# Designing a minibinder against a Hymenobacter endonuclease

A glutamate on one of the target's helices, with two arginines and a histidine close by, was the landmark of this binding site. The target was an endonuclease from Hymenobacter, possibly just one domain of it, and the binder had 94 residues.

Target sequence: MLAHQYYVSIVTNPAKTTVYIGVTNDIRRRIQEHFENRGNRNTFAGRYFCYNLMHYEFFEHAEGAIAREKEIKGWTRAKKDALVAAKNPQWLTLNYAEL

Starting binder: NPAKEFEKNLKKVQKKKLASYEKQDLISDYLDEFAEDLKKKGLTDPKKVAKILKKIFKKLGYEVEIKIKGYNIYIIYSSNGDPLLGSIDLEENQ

Folding the sequences together gives this model.
Amino acid sequence: MLAHQYYVSIVTNPAKTTVYIGVTNDIRRRIQEHFENRGNRNTFAGRYFCYNLMHYEFFEHAEGAIAREKEIKGWTRAKKDALVAAKNPQWLTLNYAEL
Amino acid sequence: NPAKEFEKNLKKVQKKKLASYEKQDLISDYLDEFAEDLKKKGLTDPKKVAKILKKIFKKLGYEVEIKIKGYNIYIIYSSNGDPLLGSIDLEENQ
């Protein structure tokens, strides 16, 4: 298995009421998968329409990305919001096409 | 038997109709449970636990790569070429 690049992501529904934290080695495919699963009641992100990319962090190694994703998942919603707002204060959907 | 319990739970997740990242989340929860059970039994040798994990994941059809850093075990596992990520922490608070 390849250790090229890893990302921690925060995606949200259009109303920005629910967030999903994920970790992946292919952020473009992961975000596309979120979009394709929108409305799928069998998944959390699909049921709550979480597919708009709000924040990402790059890691060269899997262990750093995994540790960060676990850290963020344990945060309060307010703390997750503060992380997003620090670099994306307008909560605009980020462009992931060139990642 | 913690290993048998984890294997049973991993098999359950494989059968669910969920997106890959949702399965990753469930497997992460079961990995945490496995680590907790192992710590209660004092079975925290990272090299031995990593061998058990590799065997279980391979038995269930995953390609798997494991990295050990101290008492942390990082797992990259794949079914059909879509790798997923997991870890366990075997460090006891002493």

All structures and effects described here came from computer prediction, and none was measured.

At the start, the binder's second helix lay against the target's Tyr20, Arg30, Glu33 and His34, while its three strands met target residues including Met1, Glu63, Ile66 and Lys70. Each round mutated the current lead, meaning the best design so far, and was compared with it.

## Round 1: P83I

What P83I did to predicted binding was strengthen it. On the binder's third strand, Pro83 had only grazed the target's Asn25, whereas isoleucine packed against both Asn25 and Met1. A branched hydrophobic side chain suits a strand and probably filled the space better. The mutation was carried forward.

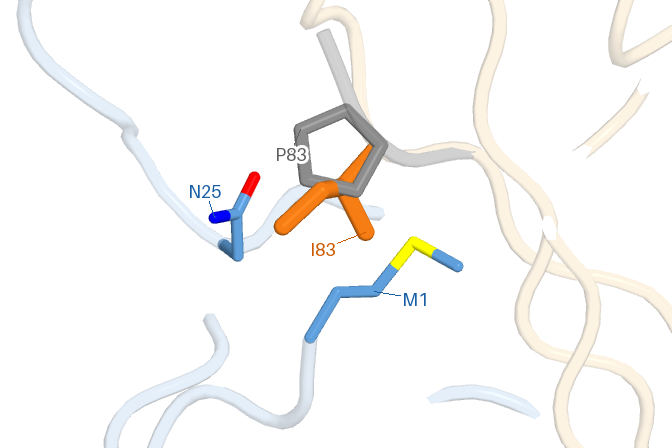
P83I beside the target's Met1 and Asn25, with the old side chain in gray, the new one in orange and target residues in blue. In every panel, a dashed line is a polar contact in that particular model; a bond that most other predictions lack is treated as absent in the text.

## Round 2: K67F+G86Q

The K67F+G86Q variant was dropped, with far weaker predicted binding. Lys67, on the binder's first strand, had packed on the target's Leu2 and formed a salt bridge with its Glu63, which phenylalanine merely brushed. Binder position 86 hardly touched the target's Ile66 either way. The lost charge pair was a plausible cause, though neither mutation was tested alone.

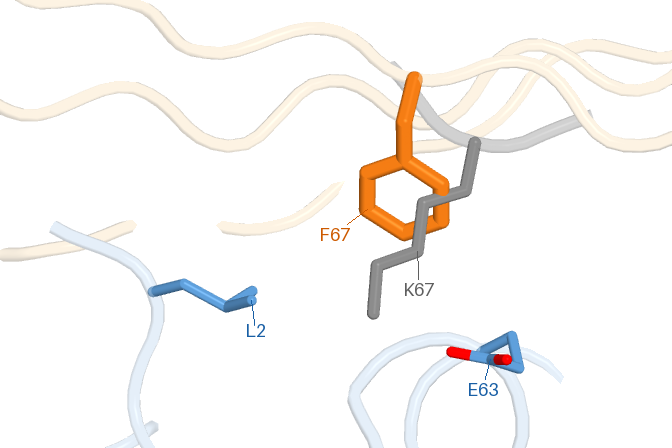
K67F with the target's Leu2 and Glu63.

## Round 3: Y21L

With Y21L in place, modelled binding was much weaker than for the current lead. Tyr21, on the binder's second helix, had packed on the target's Tyr20, Arg30, His34 and Ala45 and hydrogen-bonded to His34. Leucine sat against the target's Arg30 and Glu33, hydrogen-bonding only through its backbone. It seemingly gave up the ring's reach without offering these charged neighbours a polar group.

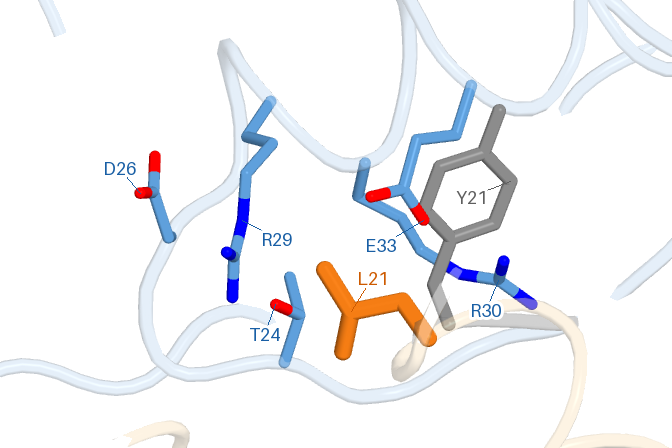
Y21L near the target's Arg29, Arg30 and Glu33, with the old binder laid onto the new pose.

## Round 4: Y74F

On this prediction, Y74F made little difference to binding. Phenylalanine on the binder's second strand packed on the target's Glu63 and Ile66 just as tyrosine had, suggesting that the hydroxyl was dispensable. The current lead kept its tyrosine.

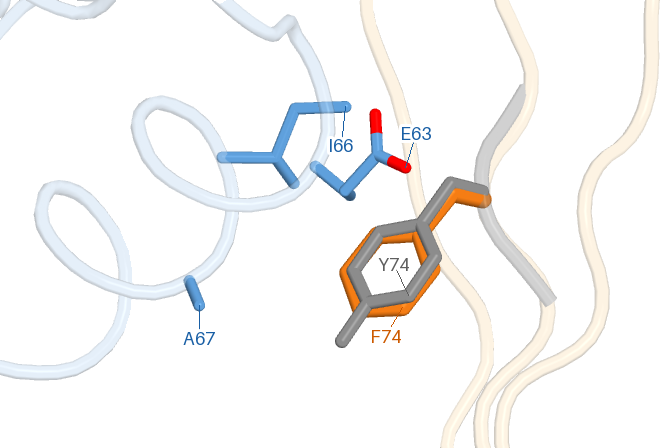
Y74F with the target's Glu63, Ile66 and Ala67.

## Round 5: I76S

The computed effect of I76S was to weaken binding. Ile76, also on the binder's second strand, had rested on the target's Met1, Leu2 and Ala62, while serine kept only a glancing contact with Met1. A small polar side chain probably left this hydrophobic patch poorly covered, and the mutation was discarded.

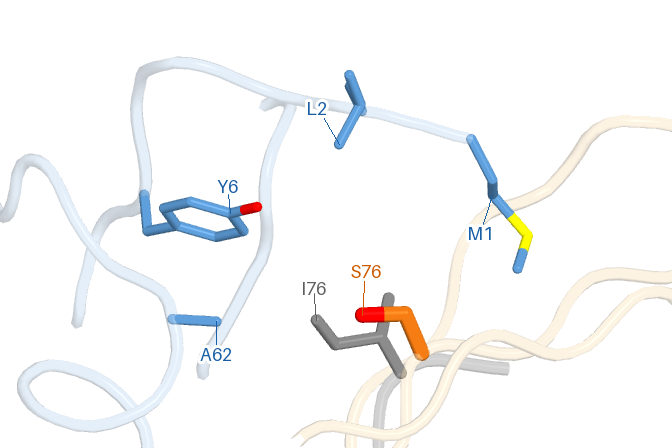
I76S with the target's Met1, Leu2, Tyr6 and Ala62.

## Round 6: S87R

The S87R variant was predicted to bind worse and was set aside. Ser87, on the binder's third strand, had hydrogen-bonded to the target's Lys70 through both side chain and backbone. Arginine packed on the target's Ile66 and Lys70, but lost those bonds and brought two positive charges together. The added packing apparently did not cover the cost.

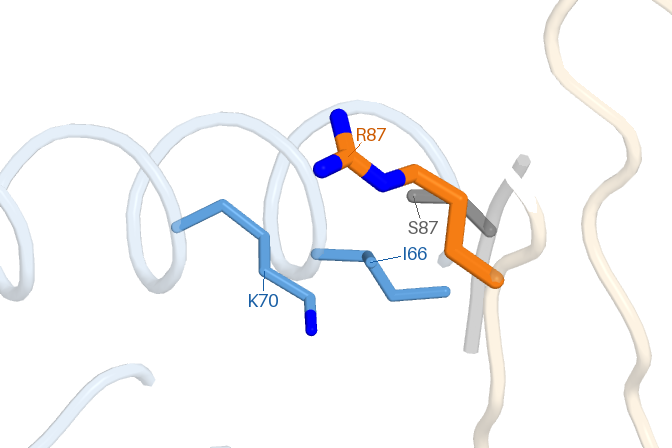
S87R with the target's Ile66 and Lys70.

## Round 7: D32R

With D32R in place, predicted binding fell below that of the current lead. Asp32, on the binder's second helix, had formed a salt bridge with the target's Lys70, whereas arginine found no lasting partner. The backbone hydrogen bond from binder Ser87 to that lysine also disappeared. Lys70 seemed to prefer acidic or hydrogen-bonding neighbours, and Asp32 stayed.

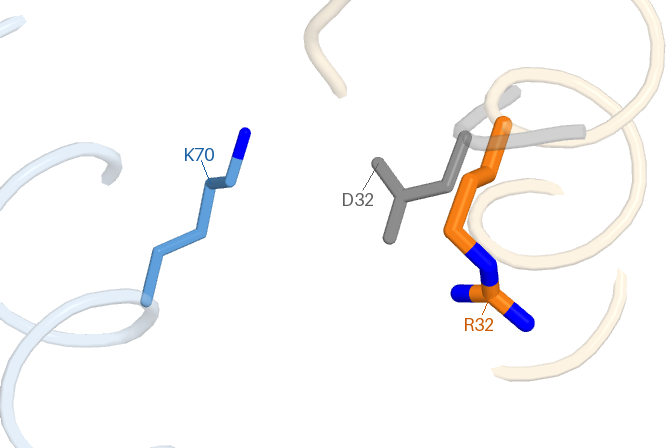
D32R with the target's Lys70.

## Round 8: S20P+Y21D

On this prediction, S20P+Y21D made binding far stronger. In the binder's second helix, Pro20 gave up serine's hydrogen bond to the target's Glu33. Asp21 traded the tyrosine's broad packing for a salt bridge with the target's Arg29, a hydrogen bond to Thr24 and a backbone hydrogen bond to Glu33, despite lying near that residue's negative charge. Binder Glu22 swapped its bonds to the target's Phe44 and Ala45 backbone for one to Asn37.

A carboxylate suits an arginine-rich spot, and proline often fits at the start of a helix, but the two contributions could not be separated. Both mutations entered the current lead.

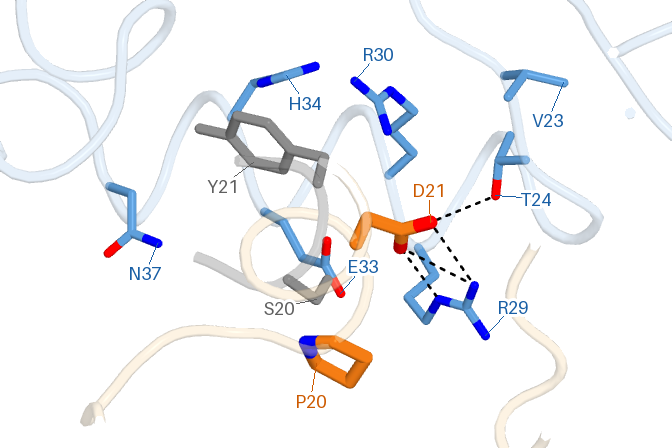
S20P+Y21D with target residues including Thr24, Arg29, Arg30, Glu33 and Asn37.

## Round 9: I83L+S87L

What I83L+S87L did to modelled binding was weaken it sharply. In the current lead, Ile83 packed on the target's Met1, Ala3 and Asn25 and made a backbone hydrogen bond to Arg29, while Ser87 hydrogen-bonded to the target's Lys70. The variant could not be placed reliably, so its contacts were unknown. Either third-strand change might have been responsible, and neither was kept.

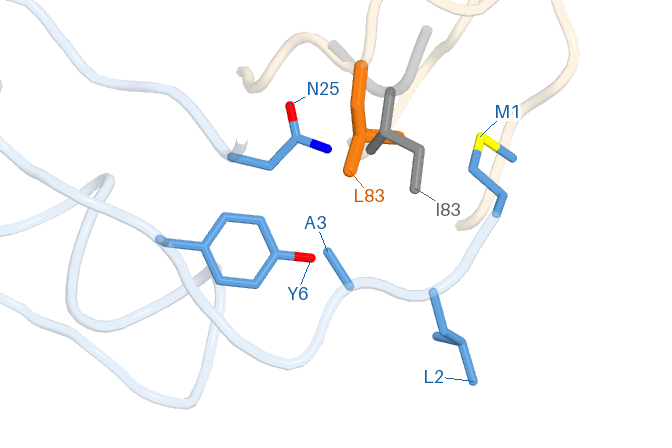
I83L with the target's Met1, Leu2, Ala3, Tyr6 and Asn25.

## Round 10: A19G

The A19G variant was a keeper, with stronger predicted binding. Ala19, in the loop before the binder's second helix, had packed on the target's Glu33, and glycine nearly lost that contact. However, binder Pro20 now packed on the target's Arg29 and Glu33, and binder Glu22 exchanged its bond to Asn37 for a backbone hydrogen bond to Glu33. Removing the methyl group may have let the helix settle more snugly.

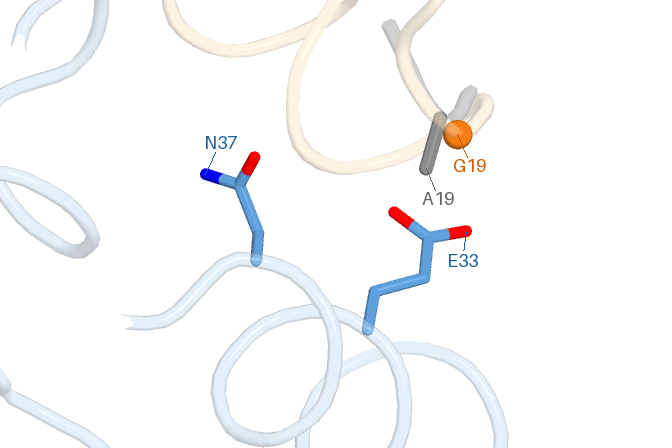
A19G with the target's Glu33 and Asn37.

## Round 11: D25F+V64E

With D25F+V64E in place, computed binding was far weaker than for the current lead. Binder Asp25, on the second helix, had hydrogen-bonded to the target's Tyr20 and formed a salt bridge with Arg30, neither of which a phenylalanine side chain can do. Binder Val64, on the first strand, had only skimmed the target's Met1. No trustworthy pose emerged and the mutations were not separated, so Asp25 remained only a suspect. Both were rejected.

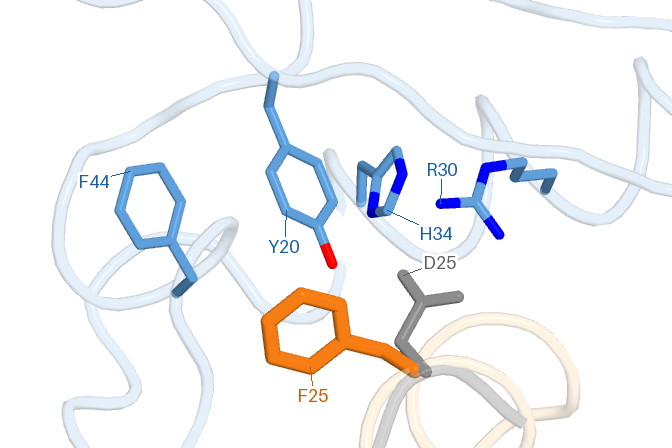
D25F near the target's Tyr20, Arg30, His34 and Phe44, with the variant laid onto the earlier design's pose.

## Round 12: E63S

On this prediction, E63S left binding about the same. Glutamate and serine at this position on the binder's first strand both packed on the target's Met1, so the contact apparently needed neither length nor charge. The current lead was unchanged.

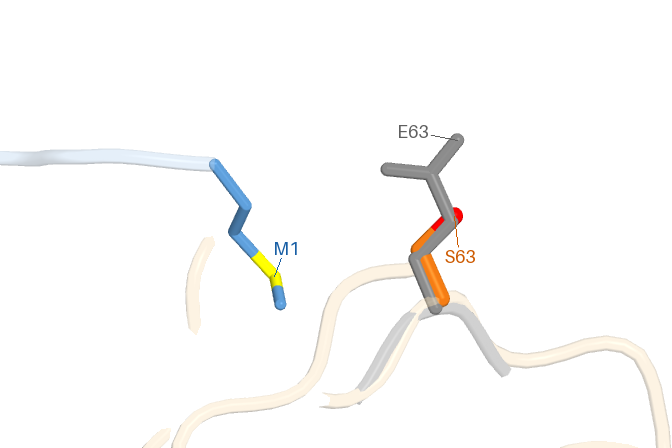
E63S with the target's Met1.

## Round 13: L85R

The predicted effect of L85R was to weaken binding severely. Leu85, on the binder's third strand, had nestled among the target's Tyr6, Val23, Thr24 and Ile66. The arginine variant gave no dependable pose and was dropped. Forcing a long, charged side chain into this largely hydrophobic patch was the likely problem.

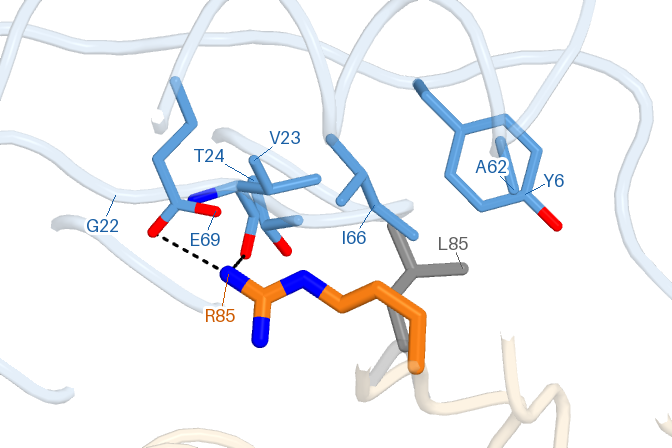
L85R with target residues including Tyr6, Val23, Thr24 and Ile66.

## Round 14: E65V

The E65V variant brought no clear predicted gain or loss. Valine on the binder's first strand packed on the target's Met1, which glutamate had only grazed, but binder Ile76 lost its own contact with Met1. The packing may simply have been redistributed, and the mutation was not adopted.

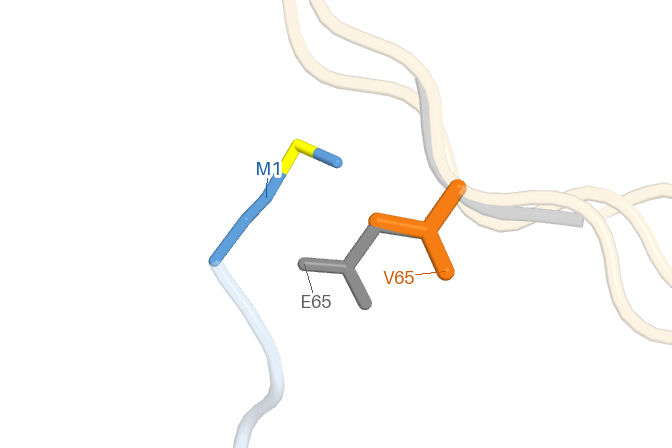
E65V with the target's Met1.

## Round 15: P20R

With P20R in place, modelled binding roughly matched the current lead. Binder Pro20 had packed on the target's Arg29 and Glu33. Arginine added a hydrogen bond to the target's Asn25 and a backbone one to Glu33, but put a positive charge beside Arg29, which lost its salt bridge to binder Asp21. Gains and losses perhaps cancelled, and proline stayed.

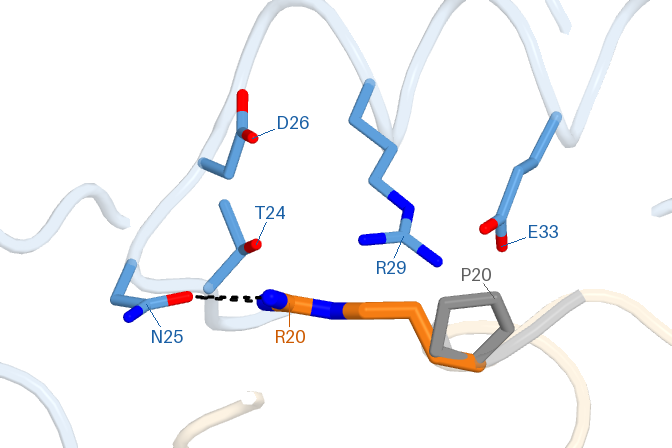
P20R with target residues including Asn25, Arg29 and Glu33.

## Round 16: E65K

On this prediction, E65K made no real difference to binding. Binder Lys65 lightly touched the target's Met1 and Leu2, much as glutamate had touched Met1. Tolerance of a charge reversal suggested a position at the margin of the interface. The current lead stood.

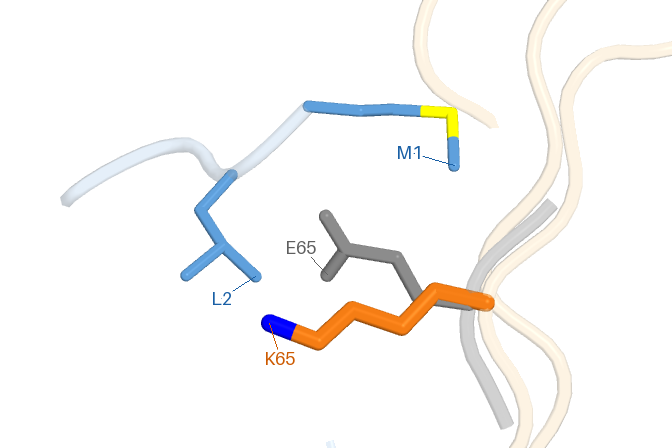
E65K with the target's Met1 and Leu2.

## Round 17: D21E+E65D

What D21E+E65D did to predicted binding was leave it essentially as it was. Binder Asp21 by now formed salt bridges with both Arg29 and Arg30 of the target, and glutamate preserved these along with the hydrogen bonds to Thr24 and Glu33. Binder Asp65 made no steady target contact. Either acid appeared workable at position 21, and the pair was not carried forward.

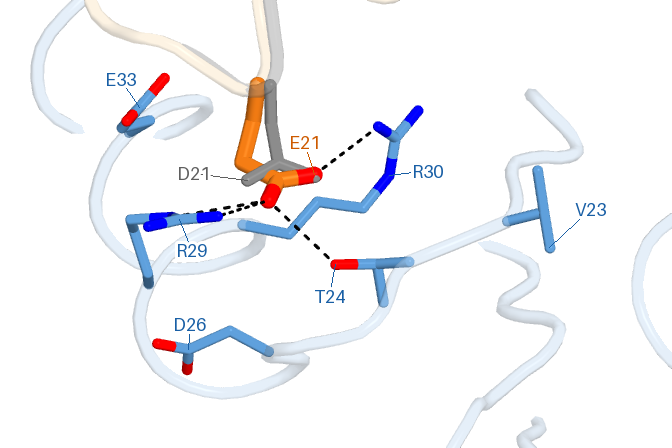
D21E with target residues including Thr24, Arg29, Arg30 and Glu33.

## The final design

The best design came from round 10 and carried A19G+S20P+Y21D+P83I. It was predicted to bind far better than the starting binder, with a confidently modelled interface.

Final binder: NPAKEFEKNLKKVQKKKLGPDEKQDLISDYLDEFAEDLKKKGLTDPKKVAKILKKIFKKLGYEVEIKIKGYNIYIIYSSNGDILLGSIDLEENQ

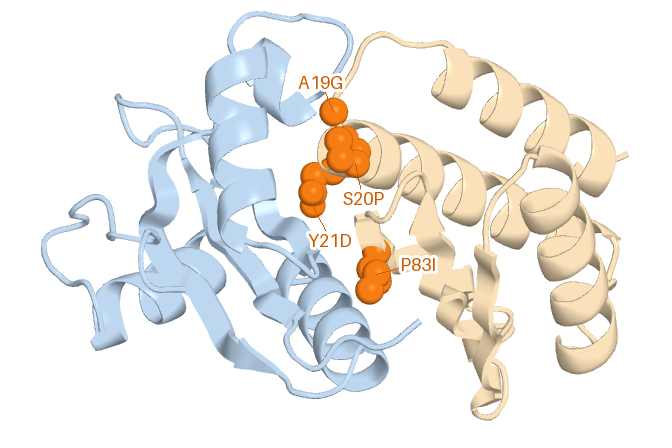
The final complex, with the target in pale blue, the binder in pale orange and the side chains that differ from the start as orange spheres.

## What this target wants from a binder

The predictions favored acidic side chains facing the target's arginines: aspartate or glutamate at binder position 21, supported in the final model by Asp25 and Asp82. Just ahead of that helix they preferred glycine to alanine at 19, while position 20 accepted proline or arginine.

On the binder's strands, they favored hydrophobic packing from Leu85 against the target's Tyr6, Val23 and Ile66, from Ile76 against Met1 and Ala62, and from Ile83 against Asn25. Either tyrosine or phenylalanine served at 74. Around that packing, binder Asp32 and Ser87 suited the target's Lys70, and binder Lys67 paired with the target's Glu63, though the evidence for Lys67 and Asp25 came only from double mutants.

The predictions argued against arginine at binder position 85, positive charges near the target's Lys70, a small polar residue at 76 and leucine at 21. Binder positions 63 and 65 tolerated the substitutions tried but offered no predicted gain.